The target was the response regulatory domain-containing protein from Alphaproteobacteria: MGRSRFPQRHGAVIVDDNTLLMMDAMDIAEEAGLVAYGARNADEAIRLLEAQPDIRILFTDVQMSGSMDGYRLAATVRSRWPNVRILVTSGVRPPAGDELPEDSLFFFKPYPHQAVMSAMAQATV

The starting antibody Fv, with VH and VL each numbered sequentially: VH: QVQLVQSGAEVKKPGASVKVSCKASGYTYTSPRINWVRQAPRQGLEWMGMINIDSGFTRYAQKFKDRVTMTRDTSTSTVYMELSSLRSEDTAVYYCARHGGYNSSIEGQYWGQGTLVTVSS VL: DIVMTQTPLSLSVTPGQPASISCRSSESLLRNGLFTLLYWYLHKPGQPPQLLIYLVSNRASGVPDRFSGSGSGTDFTLKISRVEAEDVGVYYCMQKIQPPYTFGGGTKVEIK

Predicted complex (target, then binder):
């Protein structure tokens, strides 16, 4: 008998260049019942989104090295994957009103685990 | 600064239950995972489970899942580990432990001082 | 469950001499192609355990540079370049790749 004919769990891609923070957020996603994928930068996140159709959540840090920051990544993901819920986190300052795509959520660091888990759960319709 | 303060030593009879508390201070809700680890006399370390004090999520080692319950009280930043149907092999020092959170020191790790539970007739 | 096997069970070391502790896991500890979830702890008598090394090779805050970790896949090593009296205790490796998180059996380090 084959594996699941229909995926039972949605995916979340977690983007953070800090290893310990990425691992912690991946654990939050798994505690919320999601399959966690980790990415150290925007290019890795885009490759995961291209490869993994089960992904319904992007959770990205703003400040990261590489080709683009978390705000640019969020805009790219909204454009290319409109069914992906976008969550953004930063330790610096909240975004200006036009810095995030519509219907994105922002979490200032340090963020409560329950709030992030709830946002992830709502995204899996 | 982060501190984990555990309740005092306990002596129990076989078949009883014990509930050990672990009060966290200096914590934020953003890094609330607390692990429970025990060490029996002349034995190694054994992971029992984890509770997220913010979300209430629990994960138990299969060995203990029928006998252990972890709970939290967010108003006092306290977690509890209750172990039921005690046996002599449950005699151990019980530790709560926390990995460093989002604060400035991610490399830090914090442990309670330990709670000796003795199970004897 | 992932079995963590440490060798040796004990070491008696002349002060200033090196020590090496091996840890072998029954399964790979690599998570998502990104992290190898292998940790080393020191448990001194009368104290709670303390983290020495996280993710194979990273020293925890305040841990002296005479401690180093290495390895990959299923084979890992903790080295102490020059053992000092304060290093006495039982050393444990531990995996966090899957619950239950399991420790090795421990290696007792003593000074001759």
């Amino acid at each position: 008998m084959g594996r699941s004919r229909f995926p039972q769990r949605h995916g979340a891609v977690i983007v953070d260049d800090n290893t310990l923070l990425m691992m912690d957020a991946m654990d939050i996603a798994e505690e919320a019942g999601l399959v966690a994928y980790g990415a150290r930068n925007a290019d890795e996140a885009i490759r995961l989104l291209e490869a993994q159709p089960d992904i319904r959540i992007l959770f990205t840090d703003v400040q990261m090295s590489g080709s683009m920051d978390g705000y640019r990544l969020a805009a790219t993901v909204r454009s290319r994957w409109p069914n992906v819920r976008i969550l953004v986190t930063s330790g610096v300052r909240p975004p200006a009103g036009d810095e995030l795509p519509e219907d994105s959520l922002f979490f200032f660091k340090p963020y409560p685990h329950q709030a992030v888990m709830s946002a992830m759960a709502q995204a899996t319709v | 600064q982060v501190q984990l303060v555990q309740s005092g030593a306990e002596v129990k009879k076989p078949g009883a239950s014990v509930k050990v508390s672990c009060k966290a201070s200096g914590y934020t809700y953003t890094s609330p995972r607390i692990n429970w680890v025990r060490q029996a006399p002349r034995q190694g370390l054994e992971w029992m489970g984890m509770i997220n004090i913010d979300s209430g999520f629990t994960r138990y080692a299969q060995k203990f899942k029928d006998r252990v319950t972890m709970t939290r009280d967010t108003s006092t930043s306290t977690v509890y580990m209750e172990l039921s149907s005690l046996r002599s092999e449950d005699t151990a020092v019980y530790y709560c432990a926390r990995h460093g959170g989002y604060n400035s020191s991610i490399e830090g790790q914090y442990w309670g001082q330990g709670t000796l539970v003795t199970v004897s007739s | 469950d992932i079995v963590m096997t440490q060798t040796p069970l004990s070491l008696s070391v002349t002060p200033g001499q090196p020590a090496s502790i091996s840890c072998r896991s029954s399964e790979s500890l690599l998570r998502n192609g990104l992290f190898t979830l292998l940790y080393w702890y020191l448990h001194k008598p009368g104290q709670p355990p303390q983290l020495l090394i996280y993710l194979v090779s990273n020293r925890a805050s305040g841990v002296p540079d005479r401690f180093s970790g290495s390895g990959s896949g299923t084979d890992f090593t903790l080295k102490i370049s020059r053992v000092e009296a304060e290093d006495v205790g039982v050393y444990y490796c531990m995996q966090k790749i899957q619950p239950p998180y399991t420790f090795g059996g421990g290696t007792k380090v003593e000074i001759k």

All structures and binding effects here came from computation, not measurement.

The first candidate, VH E107->W + VL R31->N, ranked far worse than the starting design, which remained the reference. VL R31 had formed salt bridges with target D27 and E30 and leaned on M26, whereas asparagine only grazed that methionine. Neither residue at VH 107 held a steady contact, so the lost charge was the likelier cause, although CDR-H3 contacts also shifted.

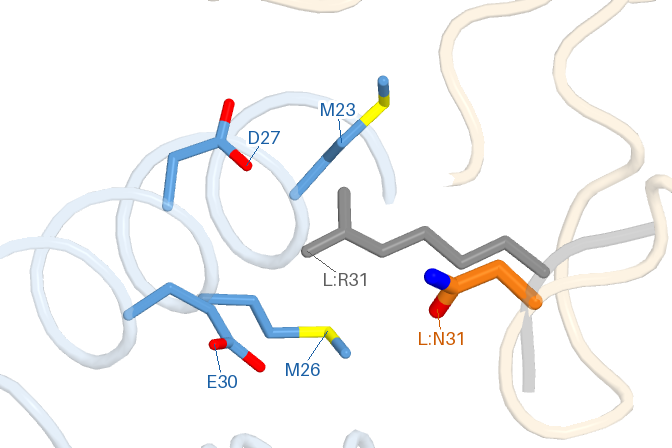
VL R31->N near target M26, D27 and E30, with the old side chain gray, the new one orange and target residues blue. Throughout, dashed lines are the polar contacts of just the one model drawn; the discussion ignores those that don't recur across predictions.

With VH R33->K + VH S55->M + VH I106->M, predicted affinity fell sharply. VH R33 had paired with target D24 and E31, while VH S55 and I106 had touched target M117 and L20, respectively. The variant could not be placed reliably, so keeping a positive charge at VH 33 was evidently not enough to carry this combination.

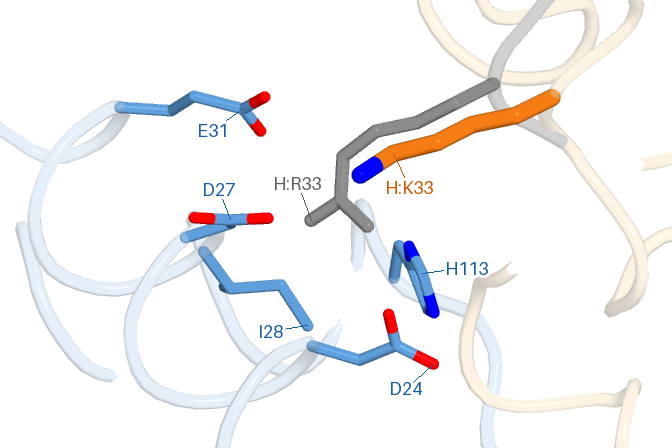
VH R33->K beside target D24, D27, E31 and H113.

VH Y102->N + VL R31->V + VL N32->F brought a large predicted loss. No dependable binding mode emerged. Removing the VH tyrosine from target L21, D24, P110 and Y111 could have been costly, as could removing the VL arginine's charge again.

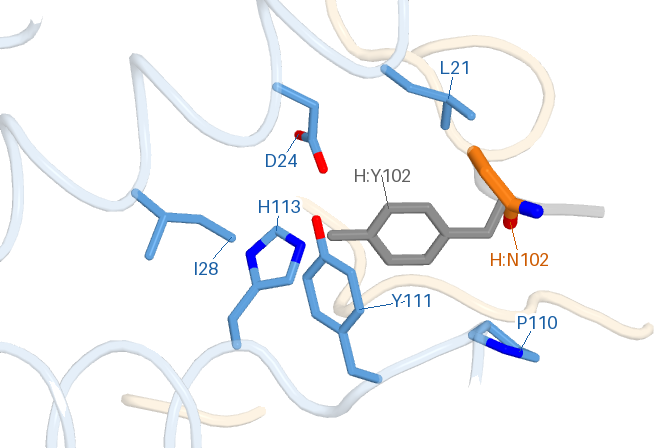
VH Y102->N, laid onto the reference pose, among target L21, D24, P110 and Y111.

Predicted affinity rose with VH S31->N + VH G101->Y, and this candidate became the reference. The tyrosine lay against target L20, where glycine had made no lasting contact, and VH 31 traded a faint touch on target H113 for one on D24. Covering the hydrophobic leucine plausibly outweighed VH Y102 leaving target P110, but neither mutation was tested alone.

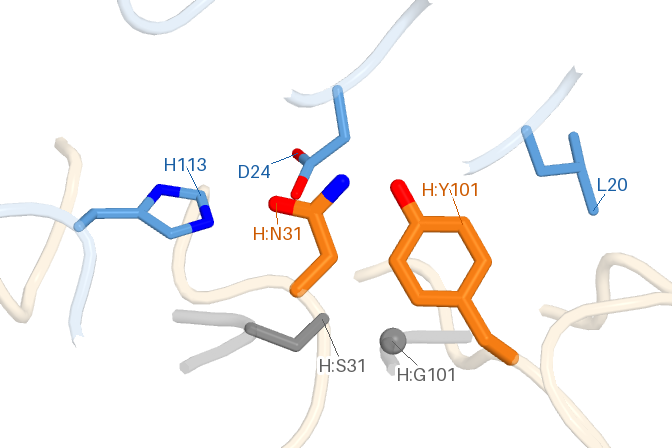
VH S31->N + VH G101->Y with target L20, D24 and H113.

VH E107->L + VL N32->M was predicted to be tolerated, with no clear gain, and was not kept. In the new reference, VH E107 rested on target L20 and VL N32 hydrogen-bonded to the backbone of target A36. Both replacements made only glancing contacts, suggesting that neither interaction was essential.

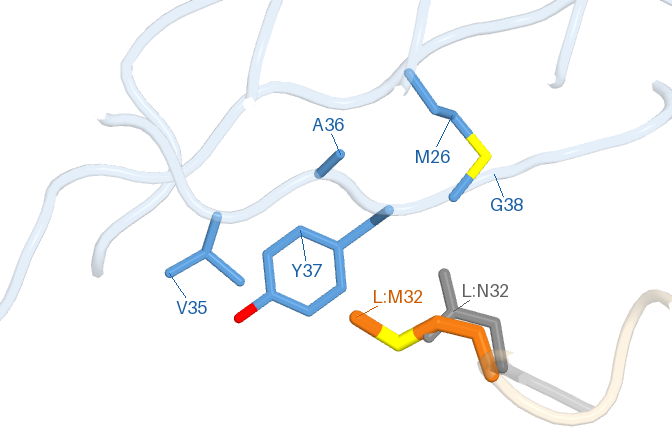
VL N32->M near target M26, V35 and A36.

Next came VH F57->K + VH Y101->F + VL N32->V, which ranked far worse. It removed the ring lying against target E31, the hydroxyl of the tyrosine over target L20 and the amide bonded to target A36. The modelled complex was too uncertain to show which mattered, or whether lysine could reach the glutamate.

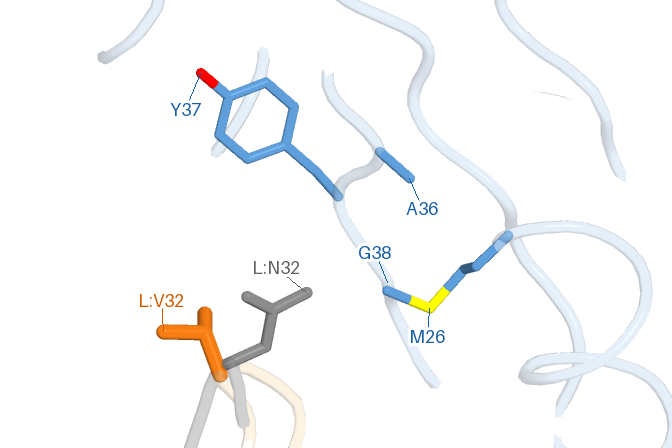
VL N32->V, overlaid on the reference pose, beside target M26, A36 and G38.

VH S55->I + VL F35->P was predicted to be very damaging. VH S55 had touched target Q114, and VL F35 had covered target T19, M22, M23 and M26. No trustworthy structure resulted, but proline would be expected to leave that methionine-rich patch uncovered and might distort CDR-L1.

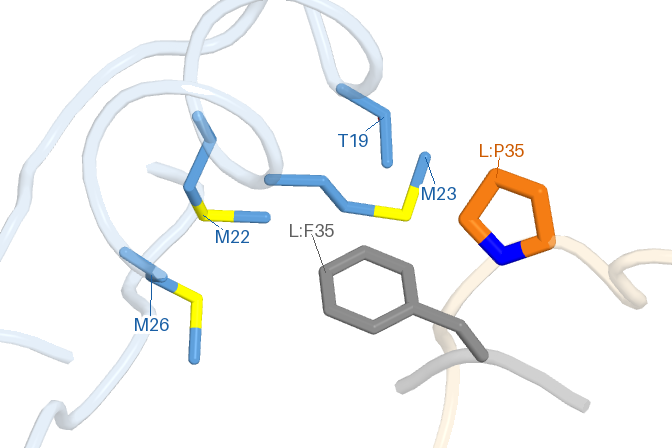
VL F35->P against target T19, M22, M23 and M26.

For VH P32->L + VH S104->R + VL L55->T, predicted affinity was lower. VH 32 still met target H113, and VL 55 still met target M23. The clearest change was at VH 104, where a backbone hydrogen bond to target N18 gave way to an arginine near target K109, suggesting charge repulsion.

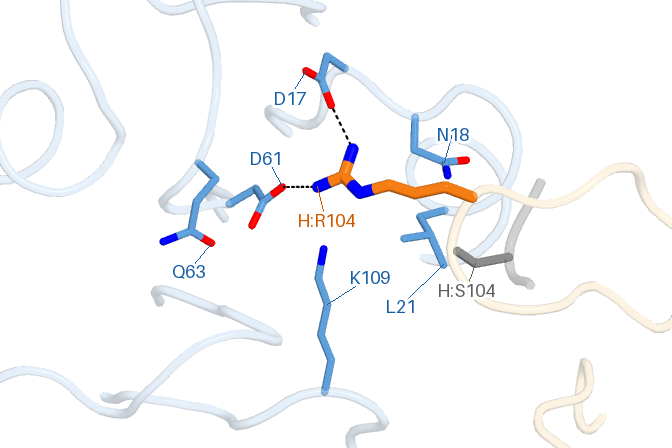
VH S104->R near target N18, L21 and K109.

VH F57->I + VH S104->E + VL L37->I ranked worse. VH I57 kept contact with target E31 and added M117, while VL I37 stayed on target M23. VH E104 only brushed target N18 and L20, without serine's backbone hydrogen bond. Both charges had now lost that bond, hinting that a small residue suited this spot, though other mutations accompanied each.

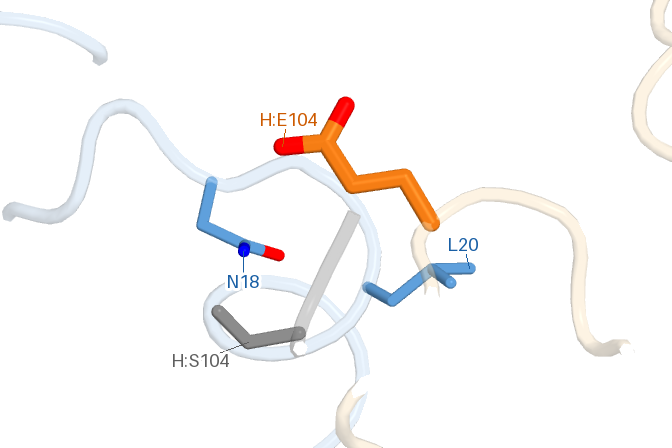
VH S104->E near target N18 and L20, with the old binder laid onto the new pose.

Predicted affinity fell steeply with VH R33->Q + VH F57->T. Both original residues had engaged target E31, and the arginine had also paired with target D24. The variant's placement was unresolved, but losing a positive charge and a ring together probably left this acidic stretch poorly matched.

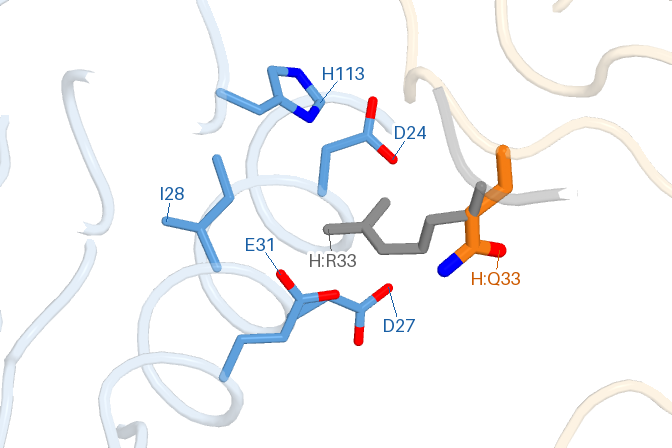
VH R33->Q with target D24, D27 and E31.

VH D54->L + VH Y101->V + VL F35->D ranked far worse, and no convincing complex was found. Leucine could not reproduce the hydrogen bonds from VH D54 to the backbone of target H113 and Q114, and valine offered target L20 less surface. The aspartate at VL 35 would also have set a charge against the target's methionines. Any of these could have contributed.

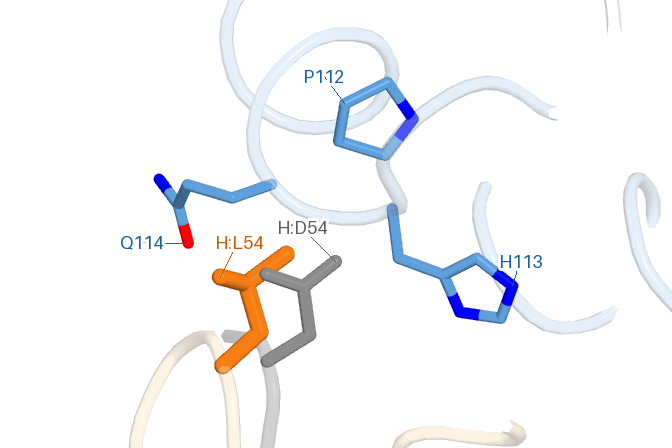
VH D54->L, placed on the reference pose, beside target P112, H113 and Q114.

VH Y29->F + VL N32->Q + VL P99->V gave a predicted gain and was carried forward as the reference. VH 29 stayed against target P110, and VL 99 had no stable contact in either form. VL Q32 hydrogen-bonded to the backbone of target G38 as well as A36, making its longer reach the most visible explanation.

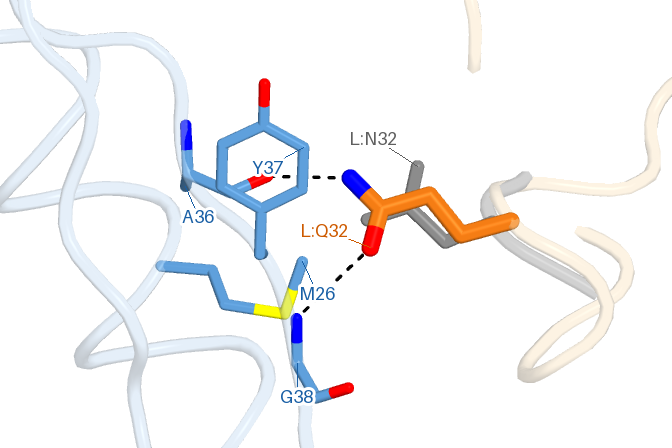
VL N32->Q alongside target A36, Y37 and G38.

Predicted affinity was far lower for VH D54->Y + VH S55->Q + VL L34->K. The VH mutations put bulkier residues where short ones had fitted against target H113, Q114 and M117. VL L34 had rested on target G38 and R40, so lysine risked repulsion from that arginine. Without a reliable pose, crowding and repulsion both remained conjecture.

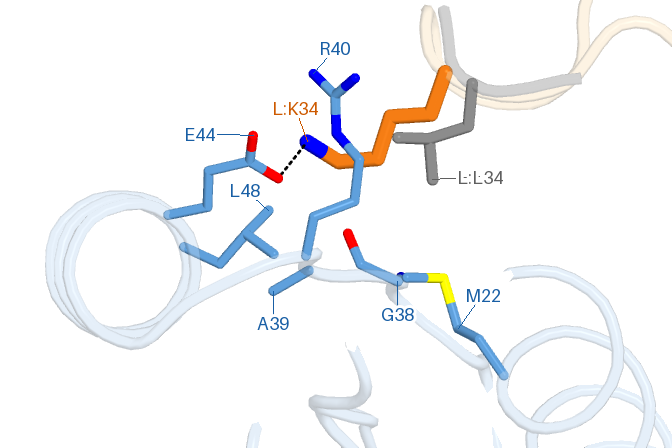
VL L34->K near target G38, R40 and E44.

VH F29->Y + VH D54->E + VL V99->P ranked about the same, so the reference stood. VH E54 kept the bond to the target backbone at H113 but not Q114, VH Y29 touched target P112 as well as P110, and VH Y101 left target L20. Undoing two of the last three accepted mutations at no clear cost pointed to VL Q32 as the useful one, though the added glutamate blurred the comparison.

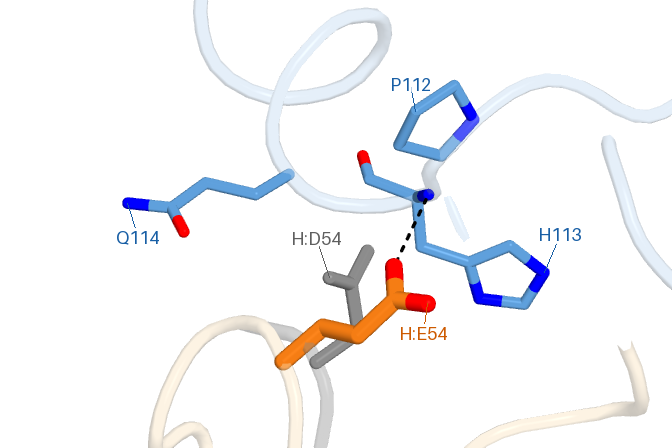
VH D54->E next to target P112, H113 and Q114.

A large predicted loss followed VH N31->H + VH D54->H + VL L37->W. In the reference, VH N31 hydrogen-bonded to target D24, VH D54 held the target backbone, and VL L37 touched target M23. Rings may have been too bulky for these sites, but the variant was modelled too uncertainly to tell.

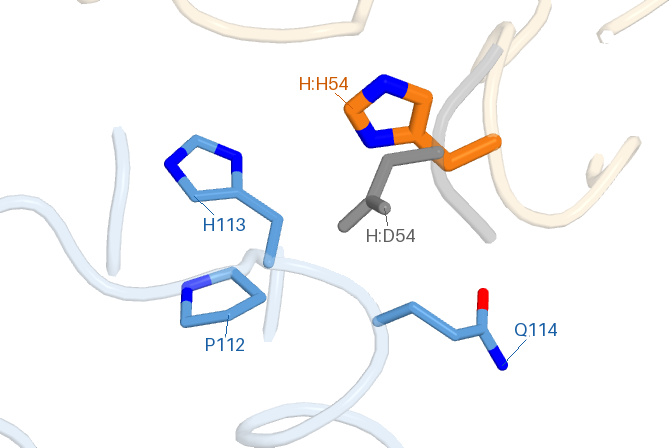
VH D54->H beside target P112, H113 and Q114.

With VH D54->E + VH H99->R + VL L37->V, predicted affinity was higher, making this the new reference. VH R99 formed a salt bridge with target D24, where histidine had lacked a steady partner. VH R33 gave up that aspartate and hydrogen-bonded to target H113, replacing VH N52 there. VH E54 bonded to the backbone of target Q114, VH S55 left target M117, and VL V37 only skimmed target M23. The new salt bridge seemed the likeliest benefit, although no candidate isolated it.

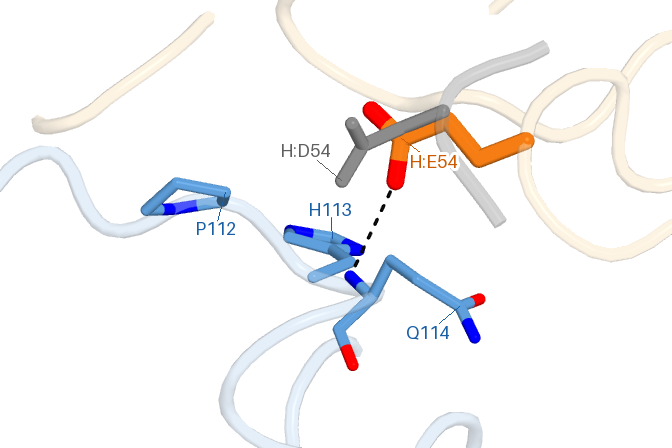
VH D54->E with target P112, H113 and Q114.

VH Y101->A + VH N103->F + VL F35->W ranked worse. VH F103 added target L21 and Y111 to the asparagine's contacts with K109 and P110, and VL W35 covered the same residues as phenylalanine. Alanine lost only faint contacts with target L21 and D24. Elsewhere, VH R33 swapped target H113 for D27, while VH E54 and VL R31 lost packing against target Q114 and M26, respectively. These mixed changes did not clearly explain the result.

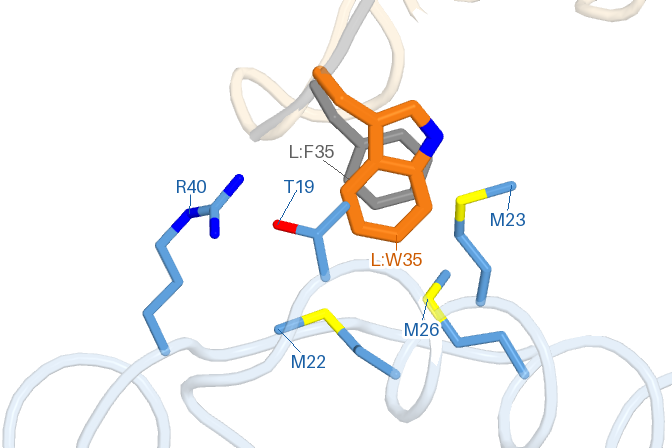
VL F35->W among target T19, M22, M23 and M26.

The best design overall carried VH Y29->F + VH S31->N + VH D54->E + VH H99->R + VH G101->Y + VL N32->Q + VL L37->V + VL P99->V, and it ranked far better than the start, with a confidently predicted interface: VH: QVQLVQSGAEVKKPGASVKVSCKASGYTFTNPRINWVRQAPRQGLEWMGMINIESGFTRYAQKFKDRVTMTRDTSTSTVYMELSSLRSEDTAVYYCARRGYYNSSIEGQYWGQGTLVTVSS VL: DIVMTQTPLSLSVTPGQPASISCRSSESLLRQGLFTVLYWYLHKPGQPPQLLIYLVSNRASGVPDRFSGSGSGTDFTLKISRVEAEDVGVYYCMQKIQVPYTFGGGTKVEIK

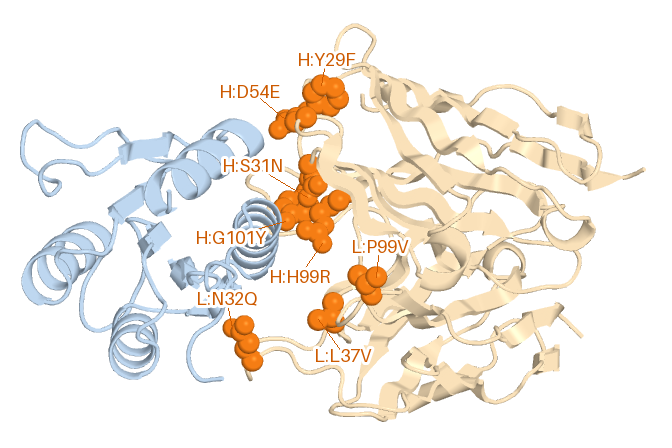
The final complex, with the target pale blue, the binder pale orange and side chains that differ from the start as orange spheres.

The predictions favored arginines facing the target's acidic helix: VH R99 at target D24, VH R33 at target E31 and VL R31 at target E30, supported by VH N31, N52 and F57. They also favored hydrophobic cover for the patch around target M22, M23 and M26, chiefly from VL F35 with help from VL L55. Toward the edges, they preferred glutamine at VL 32 for the backbone of target A36 and G38, and aspartate or glutamate at VH 54 for the backbone around target H113 and Q114.

Because mutations came in groups, the warnings were inferences. The predictions argued against replacing VH R33 or VL R31, giving up phenylalanine at VL 35 or VH 57, putting leucine or a ring at VH 54, installing a long charged residue at VH 104, or bringing positive charge near target K109 or R40.